Scientist: The target is a PaaI family thioesterase from a Rhodospirillaceae bacterium, possibly just one domain. Its sequence is MTQMSSDQAIARLAKRPPVGASKLLGSEPVEIDTERGFARIAYAAKPEFCNYLGLVHGGFLSAMMDEAMAIAAAAQRNFEYVVPTLAMKTTYLAPAKPGRLLAEGLVVRAGRRVAFLEAKLFNEDGILAATASATAHIRKAPWL

Our starting antibody Fv is VH: EVQLQESGPSLVKPSQTLSLTCSVTGDSIDRIFLSWIRKFPGNKLEYMGYIHVDGSTKYHPSLKSRISITRDTSKNQYYLQLNSVTTEDTATYYCARYNLLYWGQGTSVTVSS VL: DIVLTQSPATLSVTPGDSVSLSCRASQSISTNLHWYQQKSHESPRLLIKYATTLMSGIPSRFSGSGSGTDFTLSINSVETEDFGMYFCQQLKRYPLTFGGGTKLEIK

Computed backbone of the complex, before any changes:
Amino acid sequence: MTQMSSDQAIARLAKRPPVGASKLLGSEPVEIDTERGFARIAYAAKPEFCNYLGLVHGGFLSAMMDEAMAIAAAAQRNFEYVVPTLAMKTTYLAPAKPGRLLAEGLVVRAGRRVAFLEAKLFNEDGILAATASATAHIRKAPWL
Amino acid sequence: EVQLQESGPSLVKPSQTLSLTCSVTGDSIDRIFLSWIRKFPGNKLEYMGYIHVDGSTKYHPSLKSRISITRDTSKNQYYLQLNSVTTEDTATYYCARYNLLYWGQGTSVTVSS
Amino acid sequence: DIVLTQSPATLSVTPGDSVSLSCRASQSISTNLHWYQQKSHESPRLLIKYATTLMSGIPSRFSGSGSGTDFTLSINSVETEDFGMYFCQQLKRYPLTFGGGTKLEIK
């Protein structure tokens, strides 16, 4: 089985229409490394994502990181598998305001049926604002 | 507030190694995703590469054989090394925070005999 | 790599004129286009993010428009402090790339 190159993976993502949460979050891939199992995804955080203090709600930051982790794992497997999250823990380190946020997903370890994933999220100023860890199921994509 | 200050020699001879420092105040560099960028005399900007919060790096392909970006978290500093410089490396060098770029003050370097 | 082409290379104007600066991308970057101002001996300053969003502290005479491949920075009634270099930058995809710049100078 030939693993897709990083250039092929990002091109594949660019062809997929954004749907649901990805469209709402303004998801756009910036970098993919299929050998490492890494994805960096830009998100357009809107004022509507904010709490009363004008800071992006942690749930939205978690959604961005969750998607980035899933993309990292899926890209490593030629997008032939889906990677539904089983559990996720998020730590919030600094405030994030509306703007361009960068979420990174990394495959720490993946077996046949389970993936262990980590994420980081950077606010628009390039400061690490959140981290996450997750476990996820690995399943064949239902359209294959 | 995070502030970035570049420093290093203003004159370097051809074939030598250019070494620059980016000193950071206002936060720990353990949380900063940092880039190096240079501006040539004709106002052309070149993105040179980055160093991630985990210490990993990625370089522009044209510089890959000559460039090294490192850091020292105990000193809260980043470093740029560019080997085997020529007069074409004469530029103002900036460190900048990666996402939307928030630039340091810049340091001018001339490569001349 | 995504190439950004700025035009014109130089604009010579008198204070009070209104101007438009163009930036064109070699492929669609949606709204991932950002504008910087750089005056002599200063660092670049972010003016507009995401093609149209004016940064806090930037005078309202600055505005941005466009999406896809064609983008415009407009300055309504240029002031003497506005002279300098203007760069566009894309954040759609690594590596980050810049336009060649437009010099705004006094006529």
């Amino acid at each position: 089985m030939t693993q897709m190159s990083s250039d092929q993976a990002i091109a594949r993502l660019a062809k997929r229409p954004p749907v649901g949460a990805s469209k709402l979050l303004g998801s756009e891939p910036v970098e993919i490394d299929t050998e490492r199992g890494f994805a960096r995804i830009a998100y357009a955080a809107k004022p509507e994502f904010c709490n009363y203090l004008g800071l992006v709600h942690g749930g939205f930051l978690s959604a961005m990181m969750d998607e980035a982790m899933a993309i990292a794992a899926a890209a490593q497997r030629n997008f032939e598998y889906v990677v539904p999250t089983l559990a996720m823990k998020t730590t919030y380190l600094a405030p994030a305001k509306p703007g361009r946020l960068l979420a990174e997903g990394l495959v720490v370890r993946a077996g046949r049926r389970v993936a262990f994933l980590e994420a980081k999220l950077f606010n628009e100023d390039g400061i690490l604002a959140a981290t996450a860890s997750a476990t996820a199921h690995i399943r064949k994509a239902p359209w294959l | 507030e995070v502030q970035l200050q570049e420093s290093g020699p203003s004159l370097v001879k051809p074939s030598q190694t250019l070494s620059l420092t980016c000193s950071v105040t206002g936060d720990s560099i353990d949380r900063i995703f940092l880039s190096w960028i240079r501006k040539f005399p004709g106002n052309k900007l070149e993105y040179m590469g980055y160093i991630h919060v985990d210490g990993s790096t990625k370089y522009h392909p044209s510089l890959k054989s000559r460039i090294s970006i490192t850091r020292d978290t105990s000193k809260n500093q980043y470093y740029l090394q560019l080997n085997s410089v020529t007069t074409e490396d004469t530029a103002t060098y900036y460190c900048a925070r990666y996402n939307l770029l928030y630039w340091g003050q810049g340091t001018s370097v001339t490569v001349s005999s | 790599d995504i190439v950004l082409t700025q035009s014109p290379a130089t604009l010579s104007v008198t204070p009070g004129d209104s101007v438009s600066l163009s930036c064109r991308a070699s492929q669609s970057i949606s709204t991932n286009l950002h504008w910087y101002q750089q005056k002599s001996h200063e660092s670049p300053r972010l003016l507009i993010k995401y093609a149209t969003t004016l940064m806090s502290g930037i005078p309202s005479r600055f505005s941005g428009s466009g999406s896809g491949t064609d983008f415009t920075l407009s300055i309504n009634s240029v002031e003497t402090e506005d002279f300098g270099m203007y760069f566009c930058q894309q954040l759609k995809r690594y590596p980050l790339t810049f336009g060649g710049g437009t010099k705004l100078e006094i006529k």

What is the site like?

Colleague: Its strands present hydrophobic Leu102 and Phe122 among charged Glu28, Glu31, Arg40, Arg100, Glu104 and Lys120, beside a loop running from Glu124 to Leu128. Binder residues carry VH or VL, unlabelled ones are the target's, and numbering is sequential along each chain. All structures and binding outcomes here are predictions from modelled interfaces, not measurements.

Scientist: The starting design is our reference. What happens with VH F33Y/Y98V and VL Y50F?

Colleague: The modelled interaction gets much weaker, with no reliable pose. In the reference, VH Phe33 lies against Arg40 and Phe122, VH Tyr98 against Leu102, and VL Tyr50 against Arg100. The swaps add a hydroxyl, remove a ring and remove a hydroxyl, respectively, and their effects can't be separated.

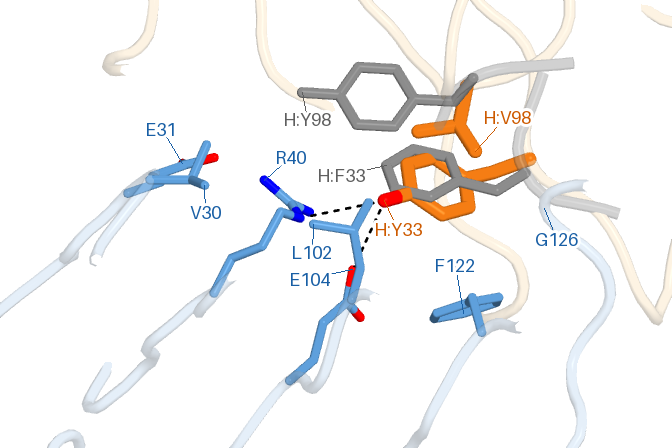
VH F33Y/Y98V near Arg40, Leu102 and Phe122, with old side chains gray, new ones orange and target residues blue. In every panel, a dashed line is a polar contact in that particular model; the text goes by what most predictions agree on, which may be fewer bonds.

Scientist: Next is VH Y98F/Y102F with VL R93H.

Colleague: That is predicted to bind far worse, and its placement is uncertain. Hydroxyls go from VH Tyr98, beside Leu102, and VH Tyr102, which grazes Asp125. VL Arg93 gives up the long side chain that reaches Ile10. Any of these could contribute.

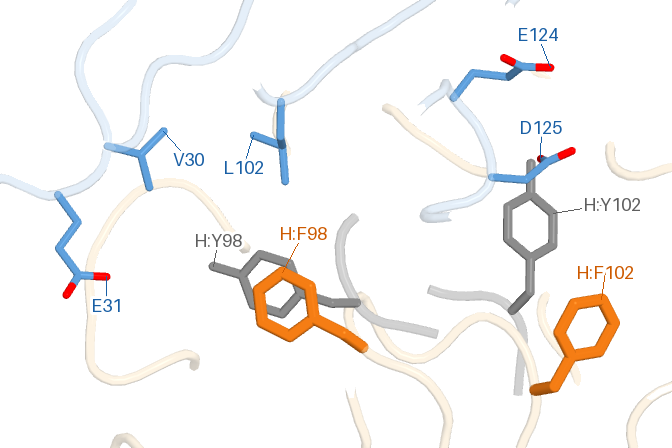
VH Y98F/Y102F near Leu102, Glu124 and Asp125.

Scientist: What about VL L91G?

Colleague: It is predicted to diminish binding sharply. VL Leu91, in CDR-L3, rests against Arg100 and hydrogen-bonds to it through its backbone. There is no dependable new pose, but glycine probably removes the packing and loosens that backbone.

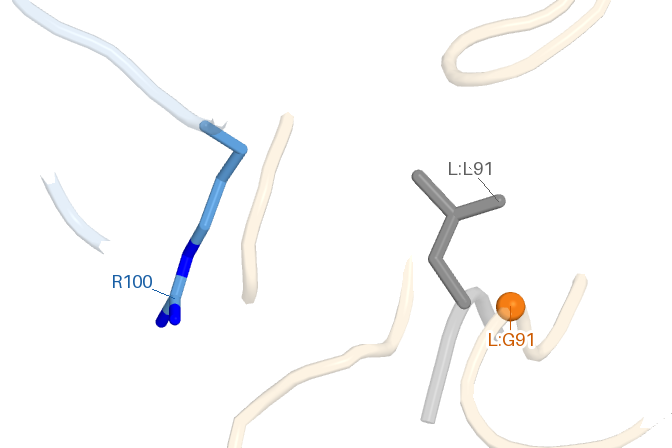
VL L91G beside Arg100.

Scientist: And VH L100P?

Colleague: By the model, it is far less likely to bind. VH Leu100, in CDR-H3, contacts Glu124 and shares a backbone hydrogen bond with it. Proline lacks an amide hydrogen and restricts the backbone, which could spoil that pairing, though no trustworthy pose shows it.

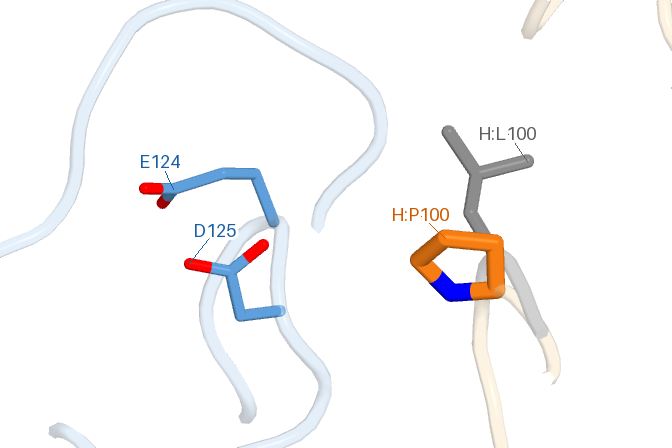
VH L100P near Glu124 and Asp125.

Scientist: How does VH R97L/Y98H with VL N32R fare?

Colleague: The modelled interaction gets weaker. VL Arg32 turns a hydrogen bond with Glu28 into a salt bridge and also bonds to Pro29's backbone. However, VH His98 loses the Leu102 contact, VH Leu97 grazes Asp125 but no longer Ile127, and VL Tyr94 loses its backbone bond to Val30. Those losses seem to outweigh the new charge pair.

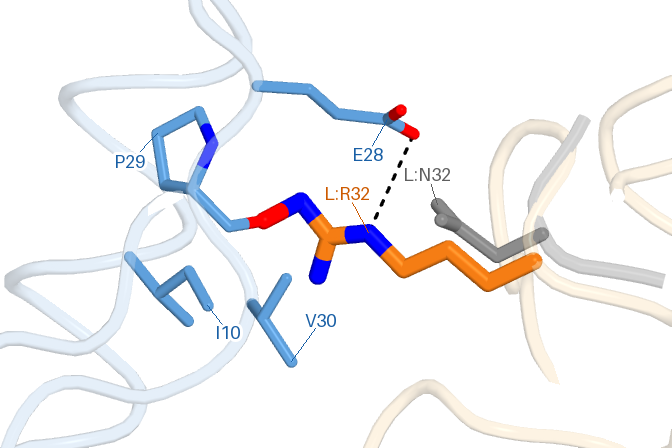
VL N32R near Glu28, Pro29 and Val30, with the old binder laid onto the new pose.

Scientist: Then comes VH R31K/N99H with VL R93F.

Colleague: It is predicted to bind much worse and finds no credible pose. In the reference, VH Asn99 hydrogen-bonds to Arg100 and Asn123, and a histidine ring may fit poorly there. But VH Arg31, backbone-bonded to Leu128, and VL Arg93, against Ile10, change too, so the cause stays open.

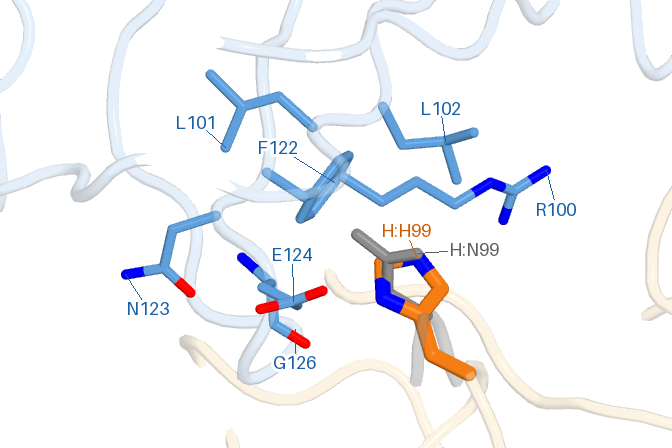
VH N99H near Arg100, Leu102, Asn123 and Glu124.

Scientist: What does VH H52N do?

Colleague: It is predicted to boost binding, and becomes the reference. In CDR-H2, VH Asn52 keeps the histidine's hydrogen bond to Glu104 but gives up its packing with Glu104, Lys120 and Phe122. Nearby, VH Asp54 gains a salt bridge to Lys120. The smaller amide may leave room for that pair to form.

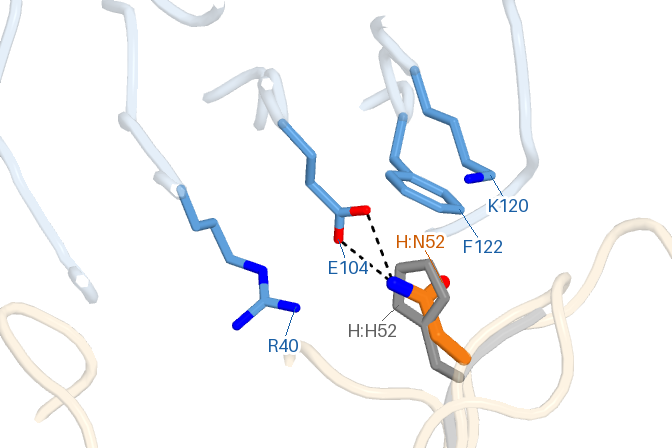
VH H52N near Glu104, Lys120 and Phe122.

Scientist: On that background, what about VH Y98F alone?

Colleague: It is less likely to bind, by the model. The ring still meets Leu102, so the contacts don't explain the loss. The hydroxyl seems to matter in some other way.

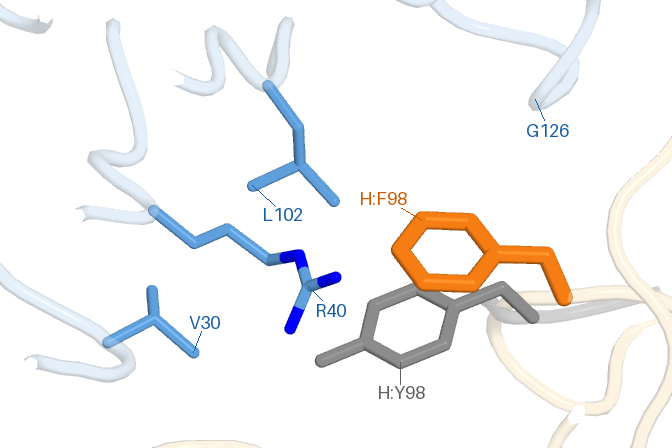
VH Y98F near Val30, Arg40 and Leu102.

Scientist: And VH D54Y?

Colleague: The modelled interaction becomes far weaker, leaving no convincing pose. In the reference, VH Asp54 forms salt bridges with Arg36 and Lys120. A bulky, neutral tyrosine can't form those, which suggests this basic patch favors a small acid.

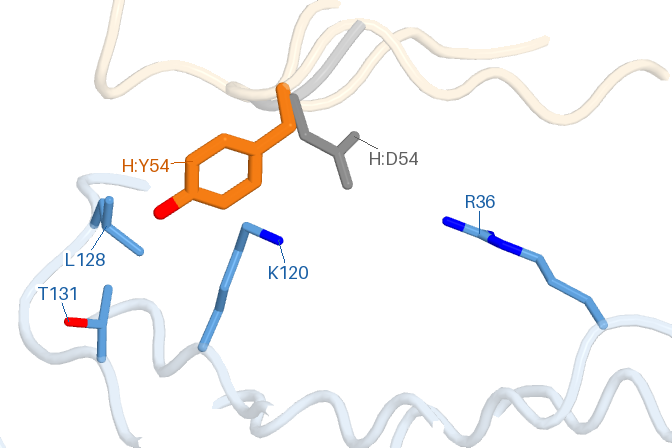
VH D54Y near Arg36 and Lys120, with the variant laid onto the earlier design's pose.

Scientist: Where does VH N99P leave us?

Colleague: Predicted binding is about the same, so the reference stays. VH Asn99 now hydrogen-bonds to Glu124's backbone, whereas proline makes no lasting target contact. That bond looks dispensable here, or perhaps a stiffer loop offsets its loss.

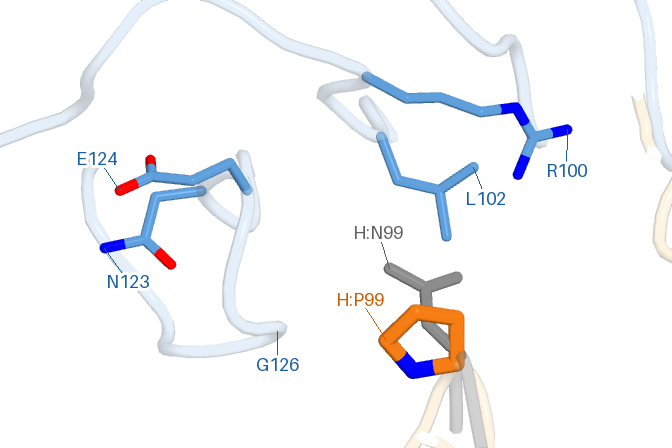
VH N99P near Arg100, Asn123 and Glu124.

Scientist: The next step is VH F33L with VL K92R/Y94G.

Colleague: The modelled interaction gets stronger, and all these swaps join the reference. VH Leu33, in CDR-H1, keeps the Phe122 contact, gives up Arg40 and restores a backbone bond to Gly126 seen in the starting design. VL Arg92 hydrogen-bonds to Pro29's backbone, which lysine only brushed. VL Gly94 loses the tyrosine's Val30 backbone bond and Glu31 packing. Trimming the rings may let the loops settle, but no single swap can take the credit.

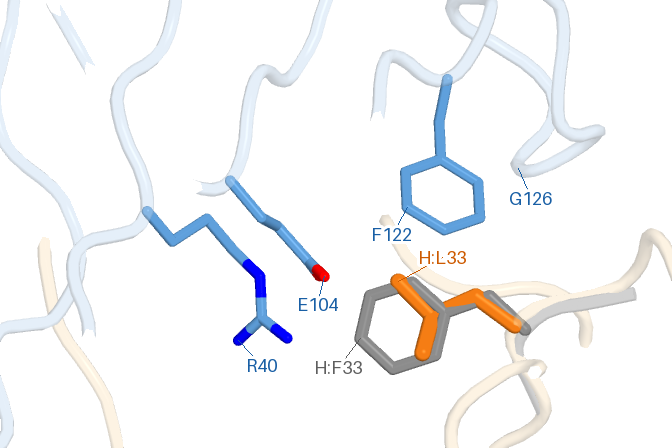
VH F33L near Arg40, Phe122 and Gly126.

Scientist: How about VH D30F/K58Y/Y98N?

Colleague: The design is predicted to bind far worse, without a settled pose. VH Asp30 only skims Leu128, but VH Lys58 has a salt bridge to Glu31, and VH Tyr98 lies against Arg40 and Leu102. Losing that charge and that ring could each be costly.

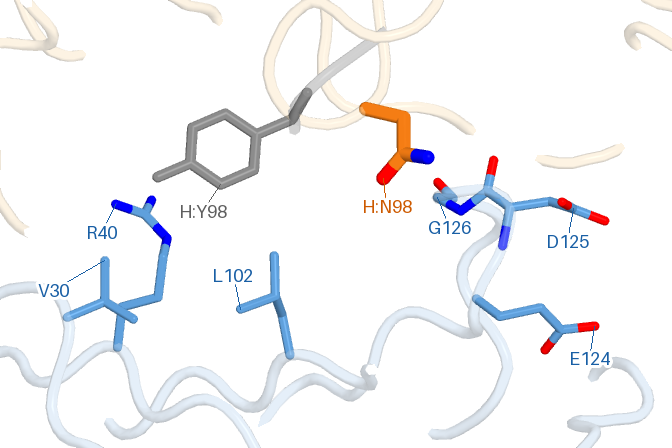
VH Y98N near Arg40 and Leu102.

Scientist: And VH T57A?

Colleague: The modelled interaction is essentially unchanged, and the swap isn't kept. Neither side chain holds a contact with the target. Elsewhere, VL Lys49 loses its packing with Glu124, at no evident cost.

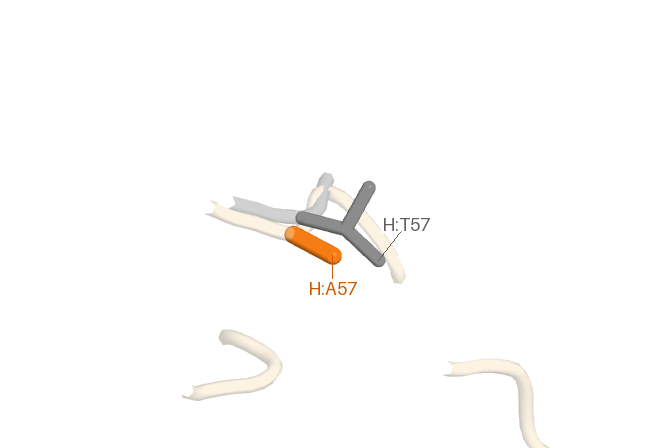
VH T57A, with no target residue close enough to draw.

Scientist: What follows from VH R31K/Y98R with VL S30A?

Colleague: Together they are predicted to diminish binding greatly, and the pose is unreliable. VH Arg98 would put a positive charge near Arg40, and VL Ala30 lacks the hydroxyl that bonds to Glu28. VH Lys31 could in principle keep the backbone bond to Leu128, but none of these is isolated.

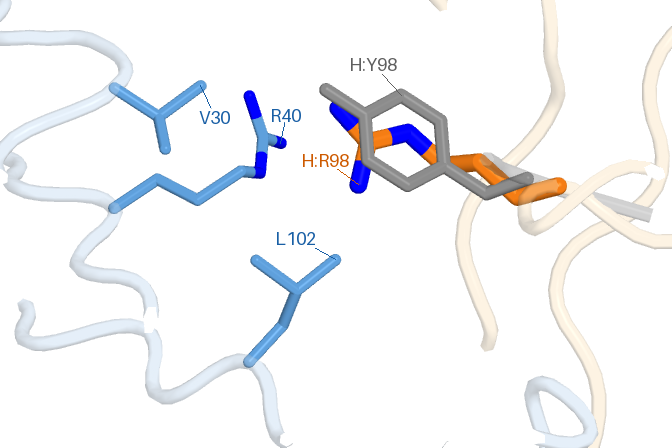
VH Y98R near Val30, Arg40 and Leu102.

Scientist: Now take VH N52K with VL N32Y/Y50D.

Colleague: By the model, that is much less likely to bind, with no clear placement. VH Lys52 might reach Glu104 as the asparagine does, but would sit near Lys120. VL Tyr32 replaces a compact amide bonded to Glu28 and Arg100. VL Asp50 replaces a ring lying against Arg100 and Glu124, and the latter could repel it.

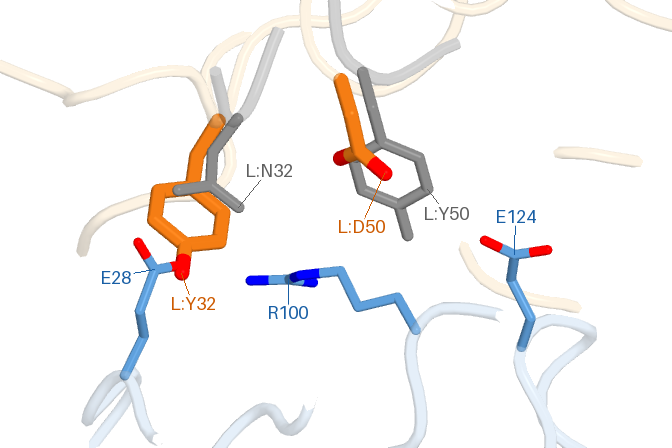
VL N32Y/Y50D near Glu28, Arg100 and Glu124, with the variant laid onto the earlier design's pose.

Scientist: What about VH Y50R/N99A with VL R93H?

Colleague: The modelled interaction weakens sharply, and no firm pose emerges. VH Tyr50 hydrogen-bonds to Glu31 and Arg40, and arginine might suit the first while repelling the second. VH Asn99 makes only glancing contacts by now, while the VL swap alters the Ile10 contact.

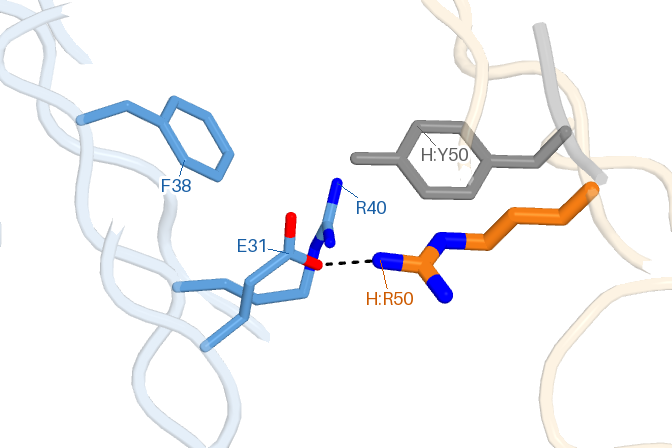
VH Y50R near Glu31, Phe38 and Arg40.

Scientist: And VH L33G/Y50Q with VL Y50F?

Colleague: It is predicted to bind much worse, again with an uncertain pose. VH Gly33 has no side chain to cover Phe122, VH Gln50 lacks the ring that meets Arg40, and VL Phe50 loses a hydroxyl near Arg100 and Glu124. Lost packing is a plausible cause, though the swaps are confounded.

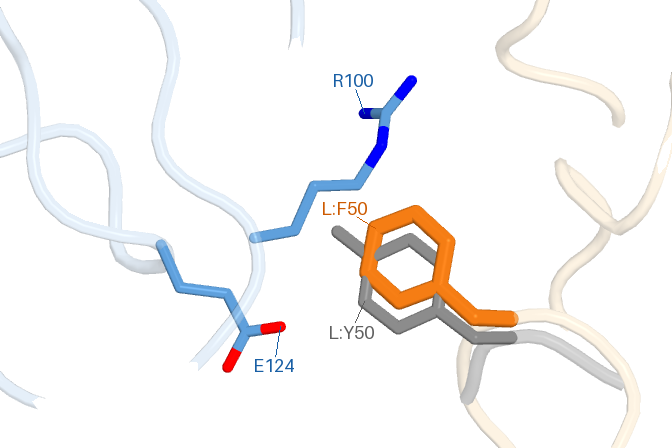
VL Y50F near Arg100 and Glu124, with the variant laid onto the earlier design's pose.

Scientist: Which design comes out best overall?

Colleague: The one carrying VH F33L/H52N and VL K92R/Y94G. It is predicted to bind far better than the start, with a confidently modelled interface. Its sequence is VH: EVQLQESGPSLVKPSQTLSLTCSVTGDSIDRILLSWIRKFPGNKLEYMGYINVDGSTKYHPSLKSRISITRDTSKNQYYLQLNSVTTEDTATYYCARYNLLYWGQGTSVTVSS VL: DIVLTQSPATLSVTPGDSVSLSCRASQSISTNLHWYQQKSHESPRLLIKYATTLMSGIPSRFSGSGSGTDFTLSINSVETEDFGMYFCQQLRRGPLTFGGGTKLEIK

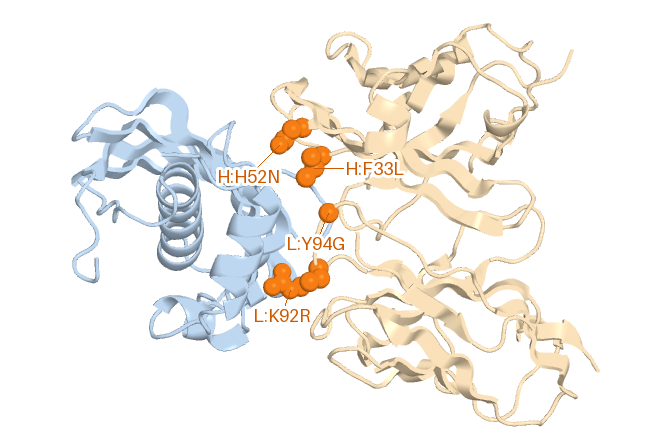
The final complex, with the target pale blue, the binder pale orange and side chains that differ from the start as orange spheres.

Scientist: So what does this target want from a binder?

Colleague: The predictions favor hydrophobic packing alongside well-matched polar groups. Single swaps give the firmest guidance: asparagine at VH 52 for Glu104, aspartate at VH 54 for Lys120, tyrosine at VH 98 for Leu102 and Arg40, and leucine at VL 91 for Arg100.

With less direct support, they favor VH Leu33 against Phe122, VH Tyr50 and VH Lys58 toward Glu31, VL Ser30 and VL Asn32 toward Glu28, and VL Arg92 reaching Pro29. VL Lys49 and VL Tyr50 attend to Glu124, while CDR-H1 pairs its backbone with Gly126 and Leu128.

VH 57 tolerates alanine and VH 99 proline. The predictions argue against proline at VH 100, glycine at VL 91, tyrosine at VH 54 and even removing the hydroxyl of VH Tyr98.